The target is an ArsR family transcriptional regulator from Thermococcus peptonophilus, and the sequence used may represent just one domain of it.

Target sequence: MCNERQCKPPENAPPKWLRLRNFVRALRFQTRWLIIECIGEDSRSTNEIYDCLTKKGEQLTKSGLYYHLSELKNAGIIEVAGYIEDGAGAPEKLWKLKTKKIVINLVGEE

The binder was a nanobody of 120 residues, numbered sequentially along its chain rather than by an antibody scheme.

Starting nanobody: DVQLVESGGGLVQPGGSLRLSCAASGDISSINRMGWYRQAPGKQRELVATIYKDGRRAYADSVKGRFTISRDNAKNTVYLQMNSLRPEDTAVYYCNAPALSYDAPYVDYWGQGTLVTVSS

Backbone model:
């Protein structure tokens, strides 16, 4: 009945493999690692991240940056720390790392 | 190099007010914004507020409506007026200024920190 191509993960499979898959999908692009480096341990606006990437030699559009930021946010790697207000147009986001490390215990809790 | 010196921390009762100051000196031409972070024991440092040279401001949601950041450009000083203080505002408050380096993306400058304790 079950072979490797047709086996589904058990319904009670540990959440760990799903969390790992989601992090791998989010972090497999070098650009996203550079974004994490640009943010560091503090908060950076979208424009500050863009400037940082440009100085690192990335050739990225603003819309491309928004896409990468959205993917990192959806994966739980970054979050919005605040909004820059009192300027023209829509408020710009300040981004921060949601976590500094990812820990996945292969056995045991979590 | 840039030097940031905080002042104004102290002990205050819940519901009280404090005003923090941060004076910047040195090579400040590369600083576009200055602000405040805080760190409680065992927690990550978090943004409190930041203000740009052009007057734009950002606040953490936890302090909106209670804290006000302002700037005196002539003195290169930013202020944080903290009203309606709560025990959860207890932390070391750090002045911060990210500066664009020619050879690196951003280099953050930090003050030494000033302790704010909100306790009855």
């Amino acid at each position: 009945m079950c072979n490797e191509r047709q086996c589904k993960p058990p319904e009670n499979a540990p959440p760990k493999w799903l969390r790992l898959r989601n992090f791998v999908r989010a972090l497999r692009f070098q650009t996203r690692w550079l974004i994490i480096e640009c943010i560091g341990e503090d908060s950076r606006s979208t424009n500050e991240i863009y400037d940082c990437l440009t100085k690192k030699g990335e050739q990225l559009t603003k819309s491309g940056l928004y896409y990468h930021l959205s993917e990192l946010k959806n994966a739980g790697i970054i979050e919005v720390a605040g909004y820059i207000e009192d300027g023209a147009g829509a408020p710009e986001k300040l981004w921060k790392l949601k976590t500094k490390k990812i820990v996945i215990n292969l056995v045991g809790e979590e | 190099d840039v030097q940031l010196v905080e002042s104004g921390g102290g002990l205050v009762q819940p519901g009280g007010s404090l005003r923090l100051s941060c004076a910047a000196s040195g090579d400040i031409s590369s600083i576009n914004r200055m602000g405040w972070y805080r760190q409680a024991p065992g927690k990550q440092r978090e943004l409190v507020a930041t203000i740009y040279k052009d007057g734009r401001r950002a606040y953490a949601d936890s302090v909106k409506g209670r804290f006000t950041i302002s700037r005196d450009n002539a003195k290169n000083t930013v202020y944080l007026q903290m009203n309606s203080l709560r025990p959860e505002d207890t932390a070391v408050y750090y002045c911060n200024a990210p500066a664009l380096s020619y050879d690196a993306p951003y280099v953050d400058y930090w003050g030494q920190g000033t302790l704010v304790t909100v306790s009855s």

The site on the target combined a helical face, bearing E48, D51, C52, K55 and K56, with strand residues A81 to I84 and L94 and loop residues D42 to S45, E85 and D86. All structures and binding effects described here were computed, and none has been tested by experiment.

In the starting design, R33 in the nanobody's CDR1 formed a salt bridge with target E48. CDR2 lay along target I84 to G87, while CDR3 reached target R44 and the helical face. Framework residues Y37, R45 and W110 gathered around target D42. Each variant was built on the best design so far and compared with it. Substitutions always refer to the nanobody.

The first variant, A58S+P105S, had a negative predicted effect. In CDR2, S58 kept alanine's contact with target I84 and added a hydrogen bond to the backbone of target Y83. In CDR3, P105 had rested against target C52 and K56, whereas serine made no lasting contact. Neighboring residues picked up some contacts, but these may not have compensated for losing the rigid, nonpolar proline ring.

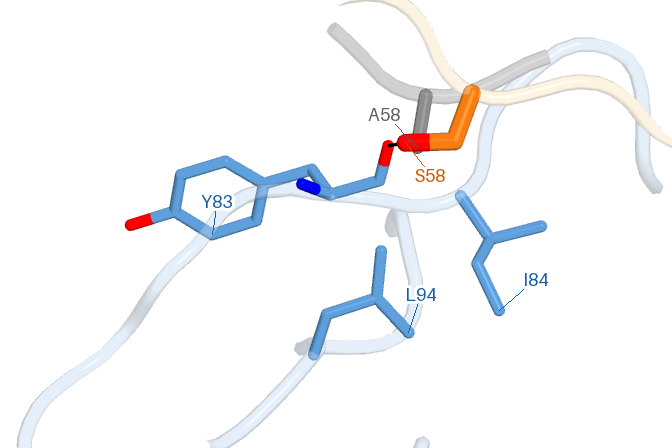
A58S beside target Y83, I84 and L94, with the old side chain gray, the new one orange and target residues blue. In every panel, a dashed line is a polar contact in that particular model; the description keeps to bonds found in a majority of the models.

With P98E+D108E, computed binding went down. In CDR3, P98 had only grazed target R44, while D108 formed a salt bridge with it, close to the acidic target D42. The variant could not be placed reliably, so its contacts are unknown. Extra negative charge near D42 is one possible cause.

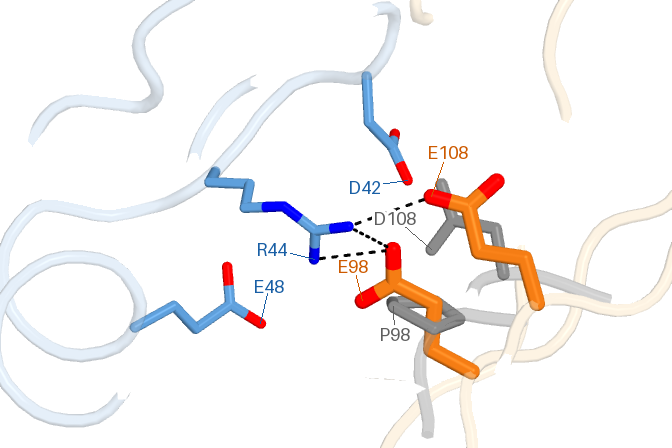
D108E and P98E with target D42, R44 and E48.

Predicted affinity fell sharply for R33N+A58L+A104S, and its position on the target was uncertain. R33 had bonded to target E48 and the S43 backbone, A58 had sat against target I84, and A104 in CDR3 had brushed target K55. Asparagine cannot form a salt bridge, and leucine needs much more room than alanine, but neither explanation was tested alone.

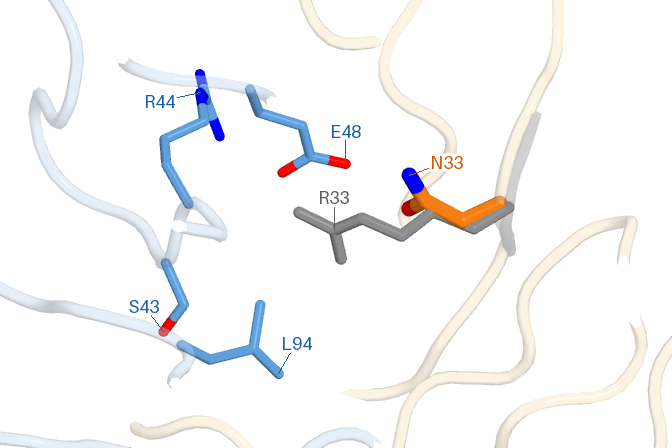
R33N, overlaid on the earlier design's pose, with target S43, R44, E48 and L94.

R56E+Y59N, both in CDR2, scored far below the starting design. R56 had lain against target I84 and G87, and Y59 had lightly touched target A81 to Y83. No dependable complex emerged. Glutamate may have been repelled by the nearby target E85 and D86, although the loss of tyrosine could also have mattered.

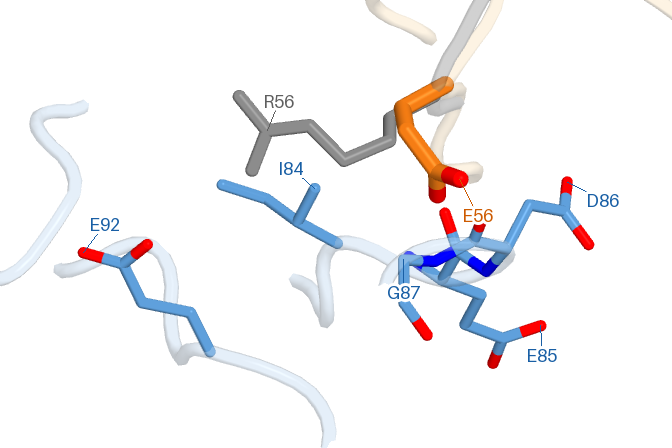
R56E, overlaid on the earlier design's pose, with target I84, E85, D86, G87 and E92.

The predicted effect of R56K+Y102D was positive. K56 preserved the positive charge and lay against target I84 and D86. In CDR3, Y102 had made no stable contact, but aspartate formed a salt bridge with target K55. Nanobody Y59 also settled against target E85, and Y106 gained a hydrogen bond to the target E48 backbone. Both new residues suited the local charge, and both were carried forward.

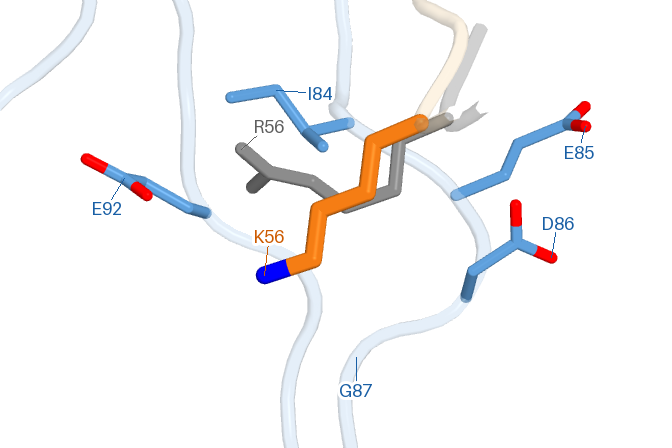
R56K with target I84, E85, D86, G87 and E92.

For R33K+A58D, computed binding dropped steeply, and the model gave no trustworthy arrangement. Lysine retained the charge that R33 had offered target E48, though with fewer hydrogen-bonding options. A58 had by now been nestled against target I84 and L94, so aspartate would have brought a charge to a hydrophobic spot, where shedding water is costly.

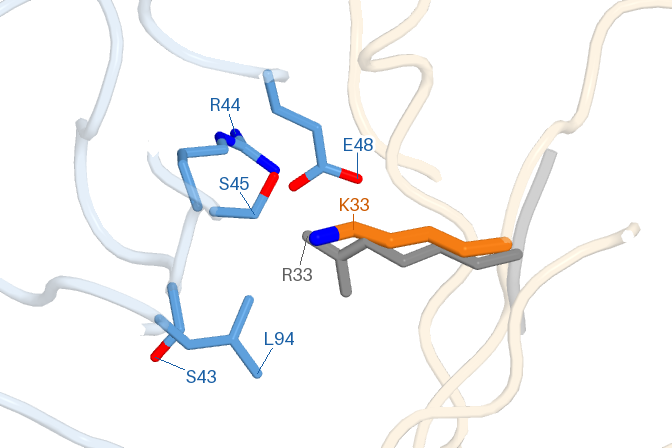
R33K, overlaid on the earlier design's pose, with target S43, R44, S45, E48 and L94.

R33L+A58M was expected to hurt badly, and it too lacked a reliable placement. Leucine could not replace arginine's polar bonds to target S43 and E48. Methionine matched the nonpolar character of target I84 and L94 but may have been too large for alanine's space. Because positions 33 and 58 had again changed together, their effects remained entangled.

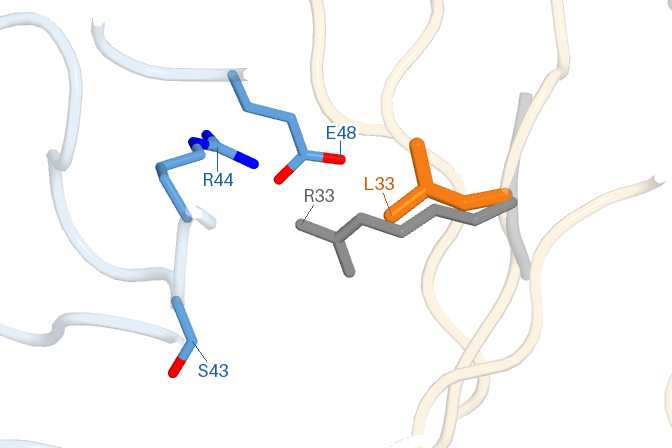
R33L, overlaid on the earlier design's pose, with target S43, R44 and E48.

L100K+D102A, both in CDR3, left predicted affinity about the same and was not kept. L100 had pressed against target D51, C52 and K55, whereas lysine only skimmed D51 and K55. Alanine gave up the salt bridge from D102 to target K55. Nanobody P105 took over from Y106 in contacting target C52. The contacts do not explain why these losses cost so little.

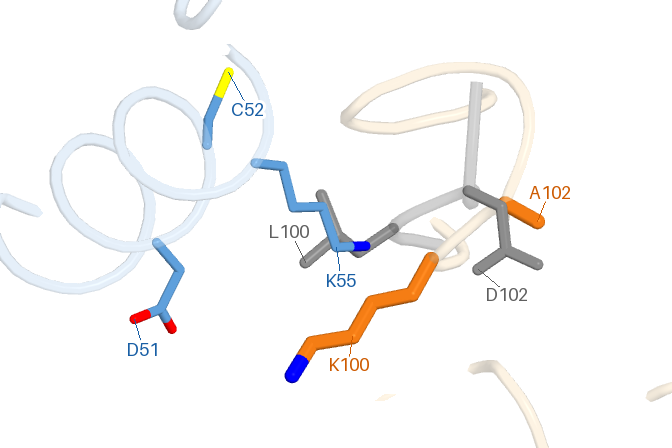
L100K and D102A with target D51, C52 and K55.

A58G+D103G+A104G scored above the best design so far. G58 only lightly touched target I84 and L94, where alanine had sat firmly, but nanobody Y59 gained a backbone-to-backbone hydrogen bond with target Y83. Nanobody L47 also met target L94, and Y52 came against target E48. Removing a methyl group may have let CDR2 draw closer to the target strand.

In CDR3, positions 103 and 104 went from no lasting contact to glancing contact around target K55 and K56, while the D102 salt bridge and a backbone hydrogen bond from S101 to target K55 disappeared. All three glycines were carried forward, with their individual contributions unresolved.

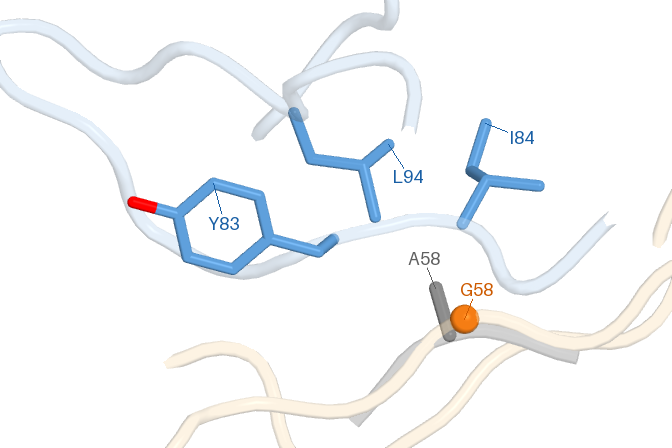
A58G with target Y83, I84 and L94.

G58V+G103Q had a strongly negative predicted effect. Valine made fuller contact than glycine, touching target G82, Y83, I84 and L94, while Q103 remained at the fringe of target K55 and K56. However, nanobody L47 lost its contacts with target A81 and L94, and Y52 no longer rested against target E48. The branched valine probably acted as a wedge, showing how a residue can gain contacts at its neighbors' expense.

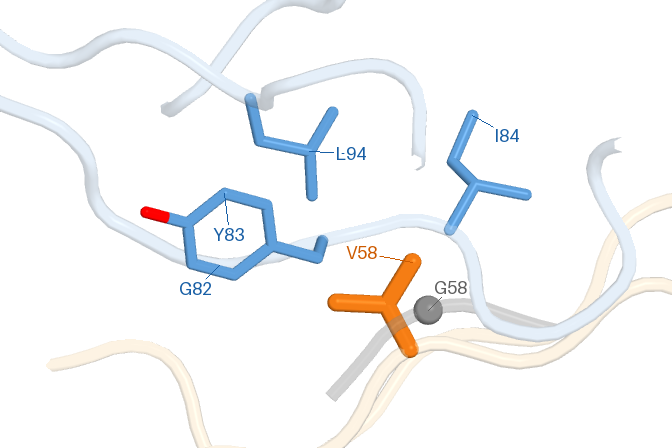
G58V with target G82, Y83, I84 and L94.

Computed binding went far down with K56S+P98E. The short serine hardly reached target I84 and D86, against which lysine had lain. Where P98 had grazed target R44, glutamate formed a salt bridge, but it also sat near the like charges of target D42 and E48. Nanobody Y37 lost its hydrogen bond to the target S43 backbone, and K64 lost its salt bridge with target E85. The new ion pair apparently could not offset these costs.

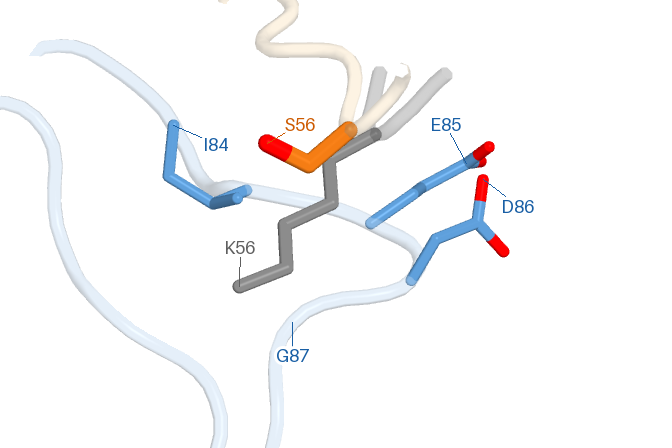
K56S with target I84, E85, D86 and G87.

With R33S+S101T, predicted affinity rose. R33 had formed a salt bridge with target E48 and a hydrogen bond to the S43 backbone, but had also been close to the positive target R44. Serine simply hydrogen-bonded to E48, while nanobody L47 gained contact with target S43 and T50 with target L94. In CDR3, T101 brushed target K55 much as serine had.

Relief of crowding and repulsion at position 33 is a plausible reason, though it was not isolated. The earlier variants at that position had all enlarged residue 58 as well, so they had never shown arginine to be necessary. Both substitutions were carried forward.

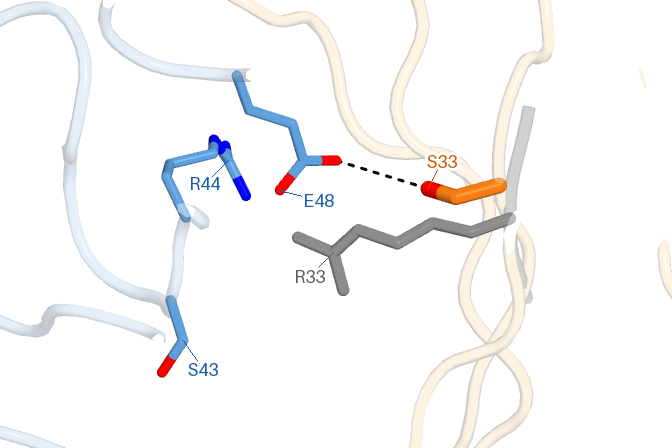
R33S with target S43, R44 and E48.

The predicted effect of D102E+D108N was roughly neutral, and the best design so far stayed in place. E102, like the aspartate, made only slight contact with target K55. N108 replaced the salt bridge to target R44 with hydrogen bonds to both D42 and R44. Losing an attraction and a repulsion together may have balanced out.

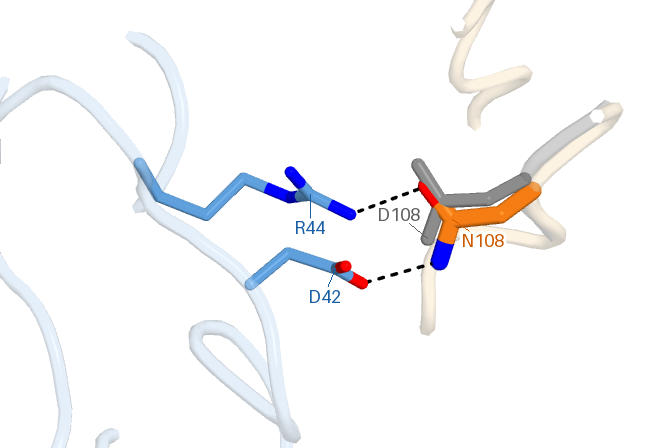
D108N with target D42 and R44.

Y59E+D102S+Y106L scored far below the best design so far and had no well-defined binding position. Y59 had bonded to the target Y83 backbone and leaned on target E85, which could repel a glutamate. D102 had been peripheral. Y106 had spanned target R44, E48 and C52 and hydrogen-bonded to the E48 backbone, and leucine lacks both its broad ring and its hydroxyl.

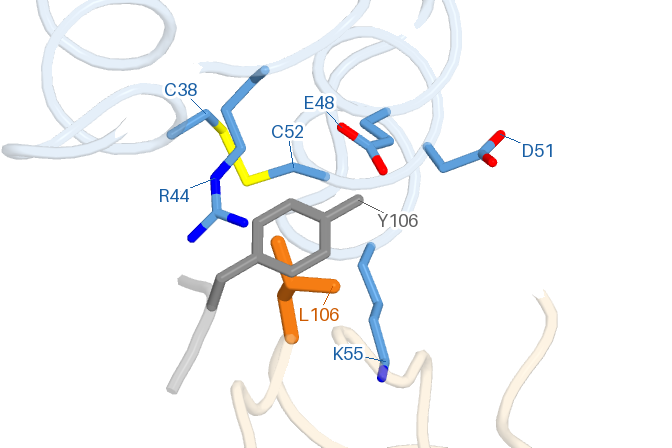
Y106L with target C38, R44, E48, D51, C52 and K55.

For Y52D+Y106D+D108E, predicted affinity fell heavily, leaving the pose in doubt. Y52 in CDR2 had hydrogen-bonded to target E48 and rested against I84, and Y106 had also engaged E48. Two aspartates would strip away aromatic surface and surround that glutamate with like charge. E108 lengthened the side chain that had paired with target R44, to unknown effect.

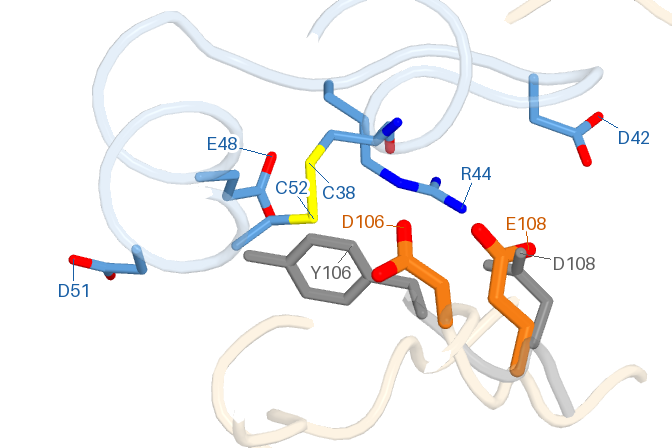
Y106D and D108E, overlaid on the earlier design's pose, with target C38, D42, R44, E48, D51 and C52.

G58N+L100T+Y106V was expected to hurt greatly, and the modeled complex was unreliable. Asparagine put a side chain back where G58 had lain next to target Y83, I84 and L94. Threonine and valine were smaller than the leucine and tyrosine that had covered the helical face around target C52. Crowding in one place and lost coverage in another could both have contributed.

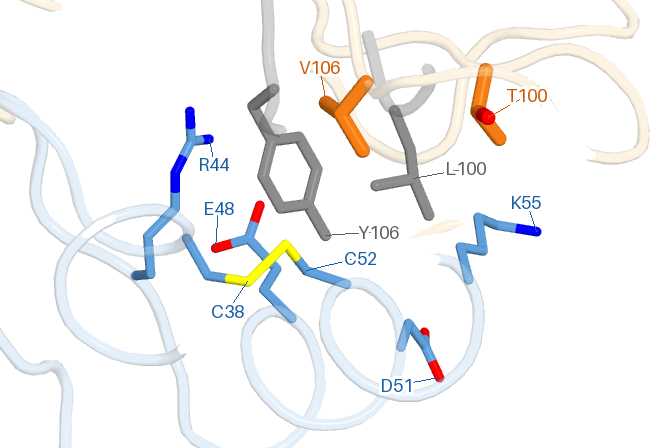
Y106V and L100T with target C38, R44, E48, D51, C52 and K55.

Y52E+Y59Q brought a large drop in computed binding, with no convincing placement. Glutamate replaced a hydrogen-bond donor to target E48 with a like charge and removed the ring that had touched target I84. Glutamine could in principle keep the backbone bond to target Y83, but would not reproduce the tyrosine ring beside target E85.

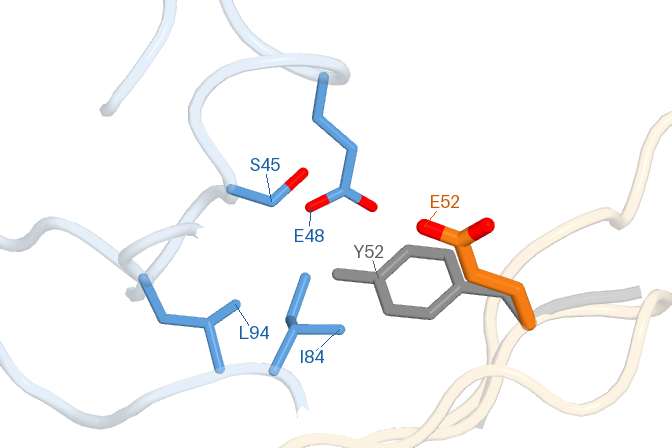
Y52E, overlaid on the earlier design's pose, with target S45, E48, I84 and L94.

The best design overall carried R33S+R56K+A58G+S101T+Y102D+D103G+A104G. Its predicted binding was far above that of the starting design, and its interface was modeled with confidence.

Final nanobody: DVQLVESGGGLVQPGGSLRLSCAASGDISSINSMGWYRQAPGKQRELVATIYKDGKRGYADSVKGRFTISRDNAKNTVYLQMNSLRPEDTAVYYCNAPALTDGGPYVDYWGQGTLVTVSS

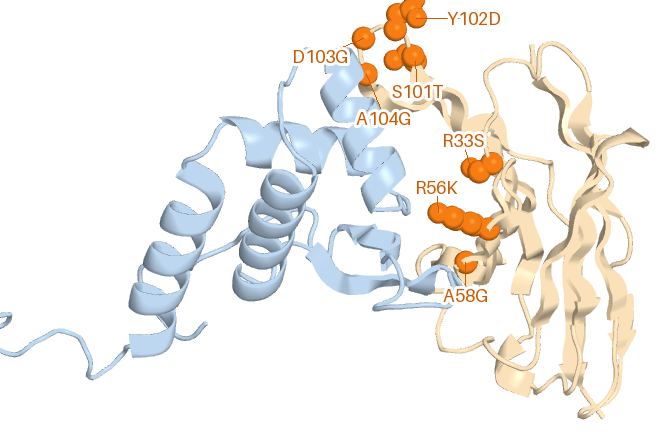
The whole final complex, with the target pale blue, the nanobody pale orange and side chains that differ from the start as orange spheres.

Since substitutions were always made in groups, the lessons for single positions are inferences. The predictions favor a close fit along the target strand, with glycine at nanobody position 58, backbone hydrogen bonds from R57 and Y59 to target E85 and Y83, and L47 and T50 against target L94. Near target I84 and D86, they favor a long, positive side chain such as K56. Around target E48, they favor a small hydrogen-bonding residue at 33 and tyrosines at 52 and 106.

Framework Y37, R45 and W110 held target D42 in the final model, with aspartate or asparagine acceptable at 108 beside target R44. L100 covered part of the helical face, although positions 100 and 102 appeared tolerant, and the glycines at 103 and 104 belonged to a favored combination. The predictions argue against anything larger than alanine at 58, against replacing the tyrosines at 52, 59 and 106, and against acidic residues at 52, 56, 59, 98 or 106, where the target already presents negative charge.